An exposed β-strand beside a helix and a long loop poses a mixed chemical problem: backbone groups need hydrogen-bond partners, nonpolar side chains need cover, and nearby charges must be accommodated. The target here, an ATP-binding protein or possibly one domain of it, presented such a site to a nanobody. Every structure and outcome described reflects how a predictive model saw the interface, and none was measured in a laboratory.

The target sequence was: MEVKIGVRQVNRELVLESDQSAEAVAALVGEAVKADNGVLTLTDEKGRQVVVPVASLAYVEIAASGPRRVGFGA

The starting nanobody was: QVQLVESGGGLVQAGDSLRLSCAASGLSLKNYLLGWFRQAPGREREFVASIIGNIILEYGTDSVKGRFAISRDNAKNTMYLQMNSLKPEDTAVYYCAASGFVGGGFYDEYWGQGTQVTVSS

Computed backbone of the complex, before any changes:
Amino acid sequence: MEVKIGVRQVNRELVLESDQSAEAVAALVGEAVKADNGVLTLTDEKGRQVVVPVASLAYVEIAASGPRRVGFGA
Amino acid sequence: QVQLVESGGGLVQAGDSLRLSCAASGLSLKNYLLGWFRQAPGREREFVASIIGNIILEYGTDSVKGRFAISRDNAKNTMYLQMNSLKPEDTAVYYCAASGFVGGGFYDEYWGQGTQVTVSS
């Protein structure tokens, strides 16, 4: 699954392929934003880690399709 | 008691902009997954955008992503939807929602009563 990451003051969007579900990626973002000095760690399909402090994150976009959305209606 | 109240809707012309607000009471939005949904007459409710913390998570379509911007202000306990380049197809009742999303599961889900947005051609 493709995940796009925007980092503040960086012109370049980070793109990674994750083996995790959309809901698992959203849960990692949710846990990171709850911490005072939160850090998002995502692992790509090759096992490499992308580590971004939440203070530096602008967005983490996951692919959307259909009427059901991650975190609502379950 | 938890309450979400939308405002900022109205009647506008195609090409106009509107900013919707969702003010919360009875809970602190800062730890919730927040979203906007809309429902046009005779259609199913559809997803518009979601945000967790200050991090945008999803948009419903690429058209919305290019025209709408979801944001929040934790100090005001309020979420926003900035809607630009409005089209008649955007005519709907817009609902805000908050989900107690923890660890991939859901706990409580709250919905507002909706605000009407009407875009004339």

Residues are numbered sequentially along each chain, not by an antibody scheme. At the start, the binder's CDR2 lay against the target's helix and the strand around Val60, while its CDR3 gathered around target Gly71 and Phe72 in the loop. Each variant was made from the running best, initially this design, and compared with it.

The paired CDR2 replacements I56V and L57I underperformed in silico. Binder Ile56 had rested against target Tyr59 and formed a backbone hydrogen bond with Val60, while binder Leu57 touched target Ala26 and Ile62. The variant could not be placed reliably, so it was unclear whether shortening one side chain or moving the branch point of the other mattered more.

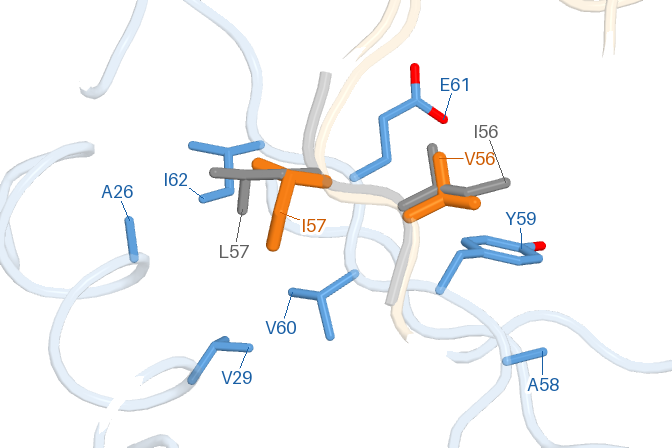
I56V and L57I near target Ala26, Tyr59, Val60 and Ile62, with old side chains in gray, new ones in orange and target residues in blue. Dashes in these pictures mark polar contacts in a single prediction; the text follows the consensus of the predictions, so the two can differ.

S99A, in CDR3, produced a large predicted loss. Binder Ser99 had hydrogen-bonded to the backbone of target Gly71 and lain against Phe72. Alanine lacks the hydroxyl, and no dependable complex emerged, suggesting that the starting arrangement relied on this polar anchor.

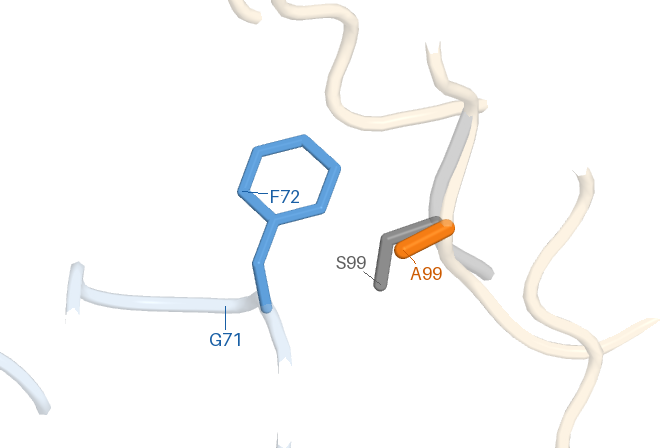
S99A overlaid on the earlier design's pose, beside target Gly71 and Phe72.

With E58L in CDR2, predicted affinity rose, and the variant became the running best. Binder Glu58 had simply leaned on target Ile62, whereas Leu58 lay against Glu61 and formed backbone hydrogen bonds with Val60 and Ile62. Removing a negative charge near target Glu61 plausibly let the strands draw together, so that a side-chain change improved main-chain pairing. Elsewhere, binder Phe101 reached target Glu31, and binder Ser99 settled against target Gly71 as Leu33 left it.

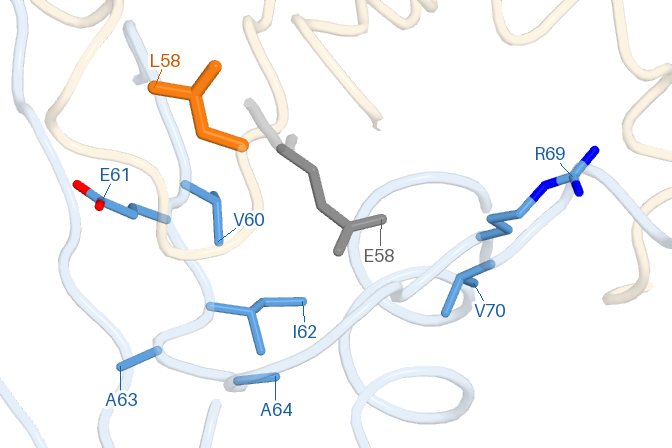
E58L with the target segment from Val60 to Ala64.

I56L was predicted to be tolerated, ranking about level with the running best, and was not carried forward. Like isoleucine, the binder's new leucine touched target Tyr59 and paired through its backbone with Ala58 and Val60. In this setting the two isomers appeared interchangeable.

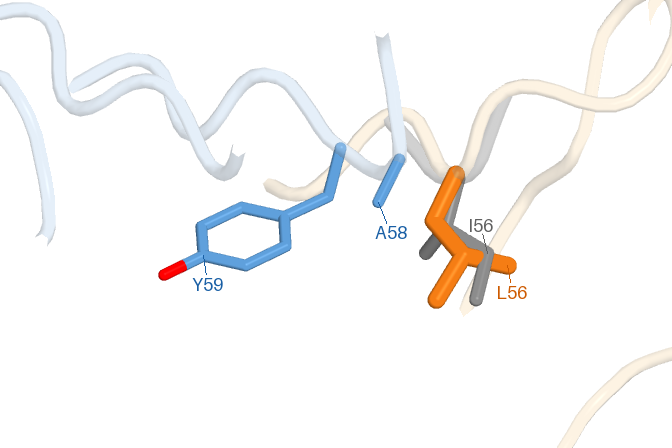
I56L beside target Ala58 and Tyr59.

Together, S99A and F101L in CDR3 outperformed the running best in silico, and both were kept alongside E58L. Binder Phe101 had spread across target Ala27, Gly30, Glu31 and Lys34, but Leu101 only grazed Lys34. Binder Ala99 gave up serine's contacts with target Gly71 and Phe72 and met Val70 instead. The pose shifted, bringing binder Leu33 and Phe37 onto Val70 as well, while Phe37 and Ala97 left Phe72.

A small nonpolar residue at position 99 plausibly suited this new seat for the target's valine. However, S99A alone had been very damaging in the starting design, and F101L was never tested alone, so neither could be credited individually.

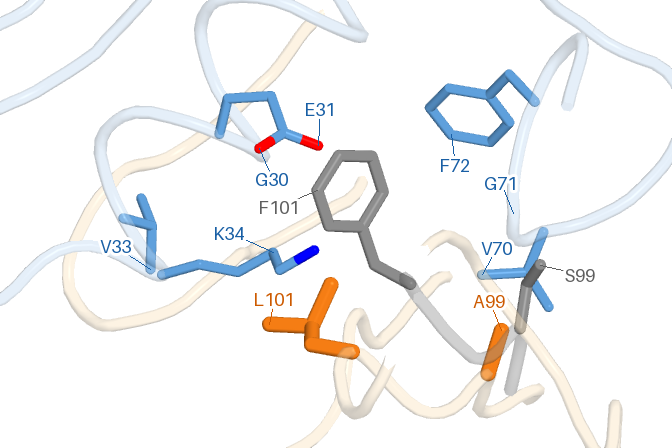
S99A and F101L with target Gly30, Glu31, Lys34, Val70, Gly71 and Phe72.

Combining L58E with A99T made predicted affinity fall steeply. The binder's restored Glu58 lost the backbone bonds to target Val60 and Ile62 and hardly reached the strand. In a shifted pose, Thr99 met target Gly71 and Phe72, and binder Leu33 and Phe37 left Val70. This agreed with repulsion from target Glu61, although the bulkier threonine could also have displaced Val70.

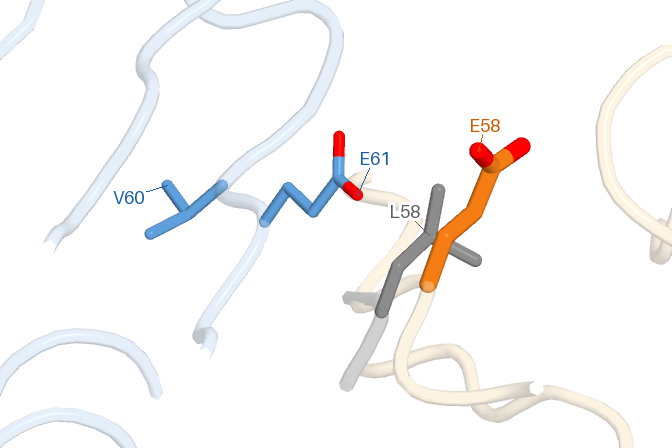
L58E beside target Val60 and Glu61.

The variant carrying I56V and L58F ranked worse. Both binder positions kept their backbone hydrogen bonds, but Val56 no longer reached target Tyr59, which Phe58 now touched along with Glu61. Binder Leu33 and Phe106 also lost contact with target Phe72 and Gly71, respectively. Strand pairing alone thus seemed insufficient, though the cost could not be assigned to either replacement.

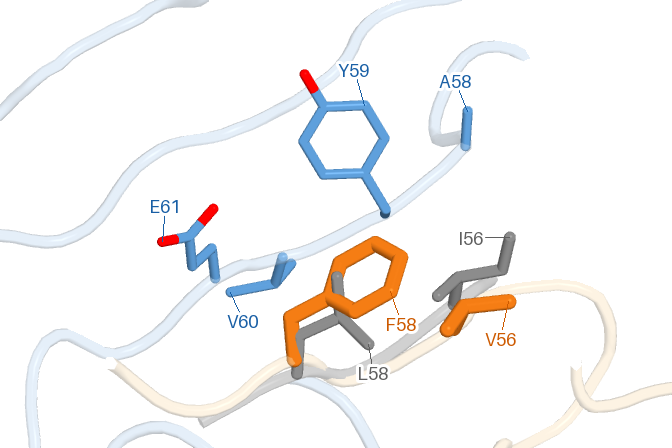
I56V and L58F along target Ala58, Tyr59, Val60 and Glu61.

L57F was predicted to be severely damaging. Binder Leu57 had sat against target Val60, between the two strand-pairing residues Ile56 and Leu58, and the phenylalanine variant had no trustworthy placement. A rigid aromatic ring may have been too large for the space beside the paired strands.

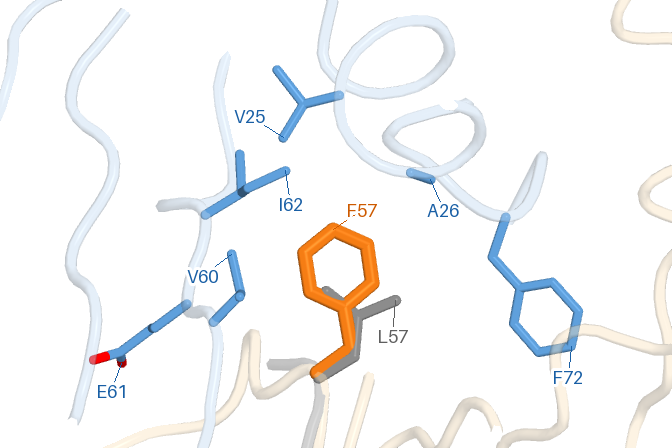
L57F among target Val25, Ala26, Val60, Ile62 and Phe72.

A99P ranked far worse than the running best. Binder Ala99 had touched target Val70, and with proline the binding geometry became uncertain. Proline restricts the backbone and removes its amide hydrogen, either of which might have disturbed the base of CDR3.

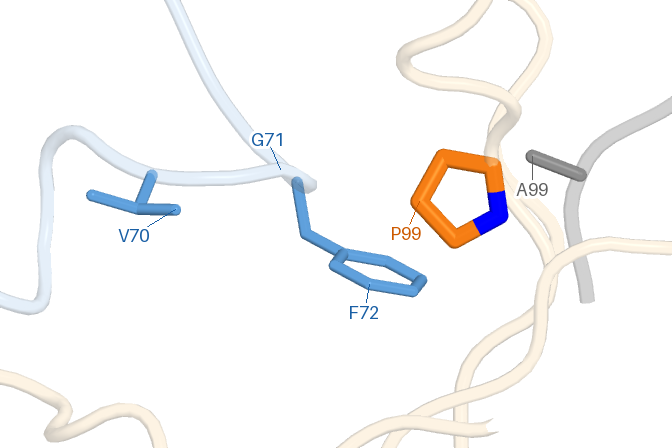
A99P near target Val70, Gly71 and Phe72.

S50L in CDR2 and G103P in CDR3 together brought a large predicted loss. Binder Ser50 had made no consistent target contact, whereas Gly103 had formed a backbone hydrogen bond to target Lys34. No reliable arrangement was found for the variant. Proline may have forbidden a turn available to glycine, or leucine may have crowded its neighbors within the binder.

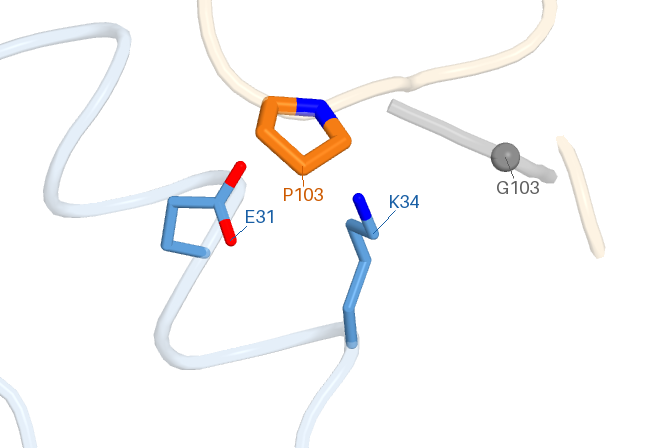
G103P overlaid on the earlier design's pose, with target Glu31 and Lys34.

The charge reversal E109K in CDR3 lowered predicted affinity. Binder Glu109 had lain against target Arg69 and Val70 and hydrogen-bonded to the Val70 backbone, while Lys109 touched Phe72 instead. The pose moved, and binder Leu33 and Phe37 lost Val70. A lysine side chain cannot accept a hydrogen bond as a carboxylate can, and it probably made a poorer neighbor for the target's arginine.

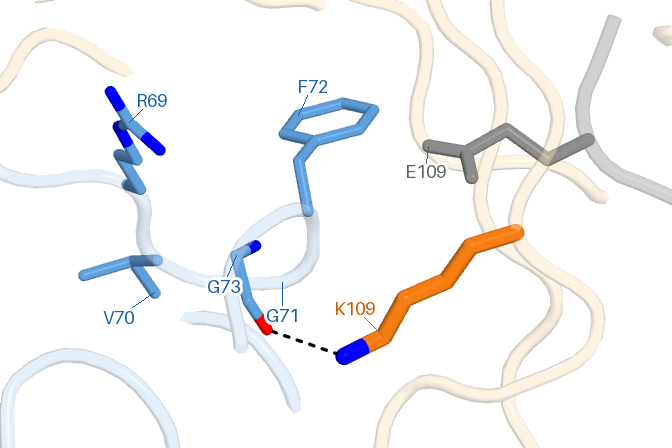
E109K with the target loop from Arg69 to Gly73.

A variant with I52S and F106L underperformed by a wide margin in silico. Binder Ile52 had covered Val33 on the target helix, and binder Phe106 had rested on Gly71 in the target loop. Both replacements reduced nonpolar surface, a plausible cause, but the complex was too uncertain to show what replaced these contacts.

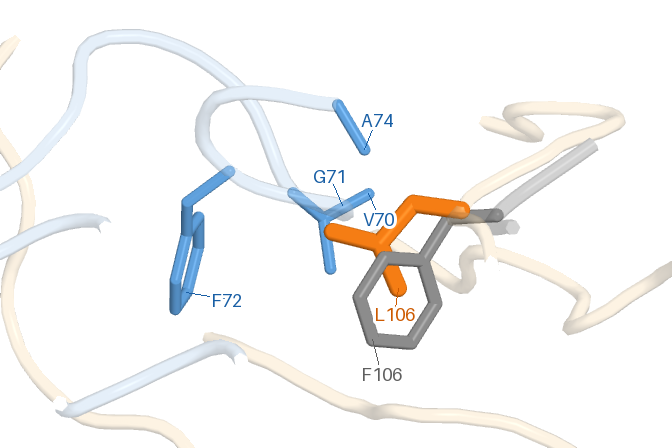
F106L overlaid on the earlier design's pose, near target Val70, Gly71, Phe72 and Ala74.

Y59I in CDR2 gave a predicted loss. The binder's Tyr59 had spanned target Ile62, Ser65, Gly66 and Pro67, where the strand gives way to the loop, and isoleucine retained only Ile62. As the pose shifted, binder Phe37 moved from target Arg68 and Arg69 to Gly71 and Phe72. The long tyrosine side chain may therefore have helped to position the loop.

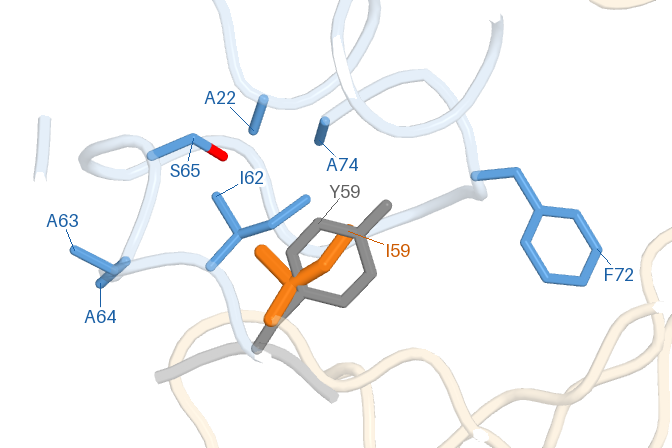
Y59I with target Ala22, Ile62, Ala64, Ser65 and Phe72.

After the joint replacements I55T and G105Y, predicted affinity fell sharply. Binder Ile55 had occupied a nonpolar patch formed by target Val54, Leu57 and Tyr59, while binder Gly105 had no regular partner. The variant lacked a credible bound arrangement. A hydroxyl in that patch could have been costly, as could a large ring in place of a flexible CDR3 glycine.

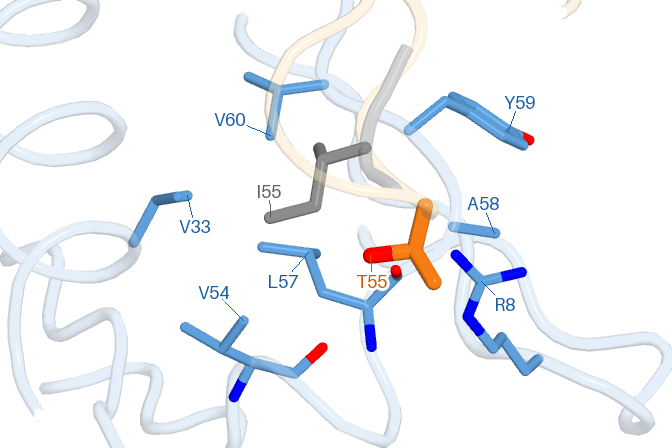
I55T overlaid on the earlier design's pose, among target Val33, Val54, Leu57 and Tyr59.

The pair I55L and Y59F ranked far worse. Binder Leu55 kept target Leu57 and Tyr59, lost Val54, and added Val29, Val33 and Val60. Binder Phe59 kept target Ile62, Gly66 and Pro67 but exchanged Ser65 for Phe72. Isoleucine's shape or tyrosine's hydroxyl may have mattered, but the contacts did not explain so large a decline.

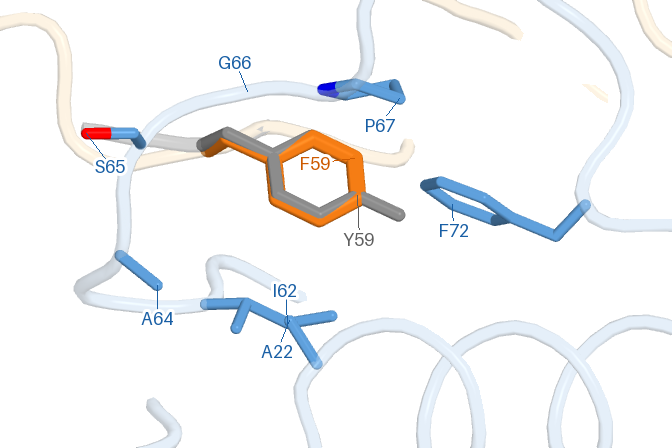
Y59F near target Ile62, Ser65, Gly66, Pro67 and Phe72.

I56L, now made in the running best that included S99A and F101L, was predicted to be strongly damaging. The backbone bonds to target Ala58 and Val60 and the contact with Tyr59 all persisted, while binder Phe106 moved from target Gly71 to Ala26. The local contacts offered no explanation, but the comparison showed that tolerance in one background need not transfer to another.

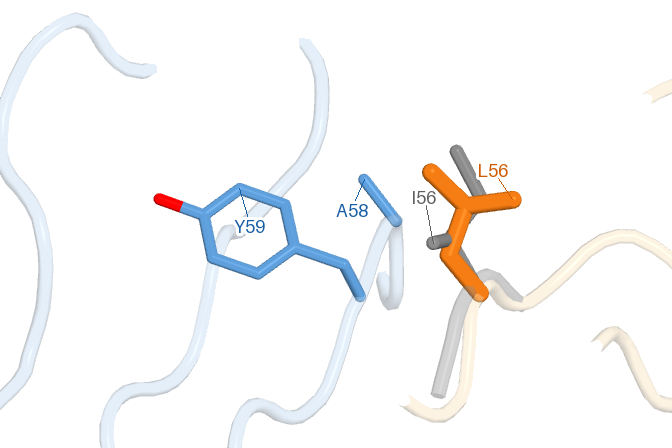
I56L alongside target Ala58 and Tyr59.

G35F in CDR1, combined with Y59F, underperformed heavily in silico. Binder Gly35 had scarcely met target Val70. In the variant, binder Phe35 and Trp111 both touched it, while Leu33 lost it, and binder Phe59 lacked tyrosine's contact with target Ser65. The added ring may have crowded the seat for Val70, although both variants containing Y59F fared poorly, leaving the missing hydroxyl as another possible cause.

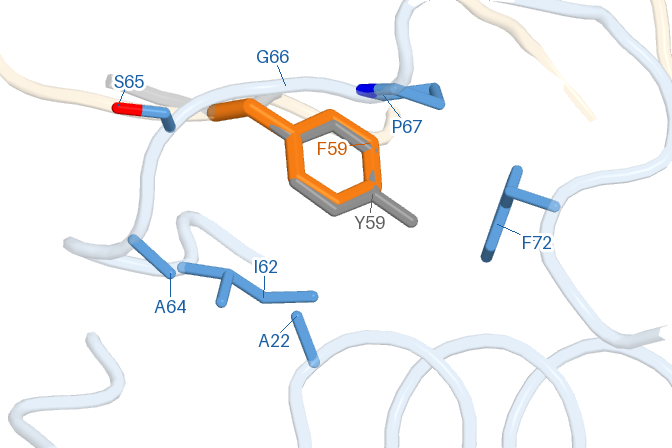
Y59F with target Ile62, Ala64, Ser65, Gly66 and Pro67.

N54M in CDR2 and A97Y in CDR3 led to a large predicted loss. Binder Asn54 had made a backbone hydrogen bond to target Arg8, and binder Ala97 had bordered target Val70. The variant could not be positioned with any certainty. Tyrosine might have filled the space that Val70 occupied, or methionine might have altered the CDR2 turn.

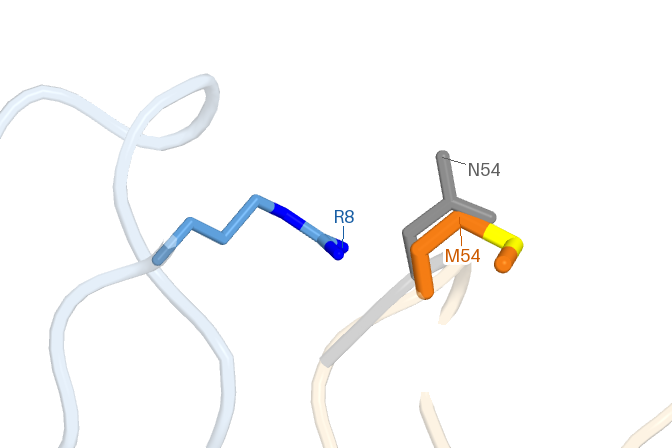
N54M beside target Arg8.

The best design overall carried E58L, S99A and F101L. It ranked far better than the starting nanobody, and its interface was predicted with confidence.

Its sequence was: QVQLVESGGGLVQAGDSLRLSCAASGLSLKNYLLGWFRQAPGREREFVASIIGNIILLYGTDSVKGRFAISRDNAKNTMYLQMNSLKPEDTAVYYCAAAGLVGGGFYDEYWGQGTQVTVSS

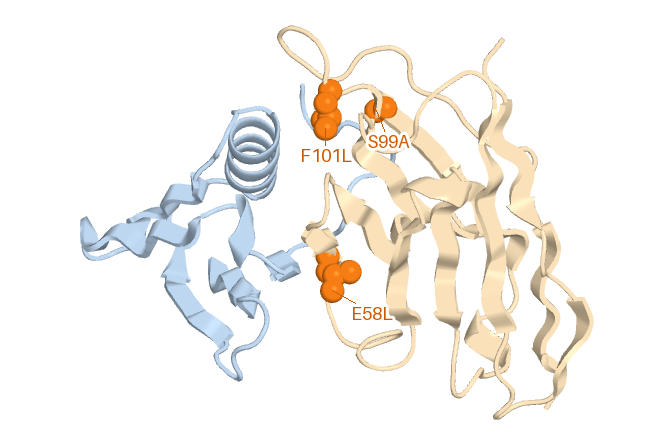
The whole final complex, with the target in pale blue, the binder in pale orange and side chains that differ from the start as orange spheres.

The predictions favored a binder that paired with the target's exposed strand, using the backbones of Ile56, Leu58 and Gly60 against target Ala58, Val60, Ile62 and Ala64. Leucine in place of glutamate at binder position 58 was the only gain isolated by a single replacement. Around this pairing, the preferred binder had aliphatic side chains at Ile52, Ile55, Ile56 and Leu57, and a tyrosine at position 59 reaching the start of the target loop.

They also favored a nonpolar seat for target Val70, lined by binder Leu33 and Phe37 and the small Ala97 and Ala99, with Ala99 supported only in the company of Leu58 and Leu101. Binder Glu109 held the Val70 backbone, and the modelled salt bridges from binder Glu44 to target Arg68 and binder Lys65 to target Glu61 completed the site, though neither bridge was tested. The clearest things to avoid in the binder were an acid at 58, a positive charge at 109, an aromatic ring at 57 and proline at 99. Paired replacements argued more tentatively against bulk at 35 or 97 and polar residues at 52 or 55. Even leucine for isoleucine at 56 carried a large predicted cost in the final background, so side-chain shape appeared to matter as well as hydrophobicity.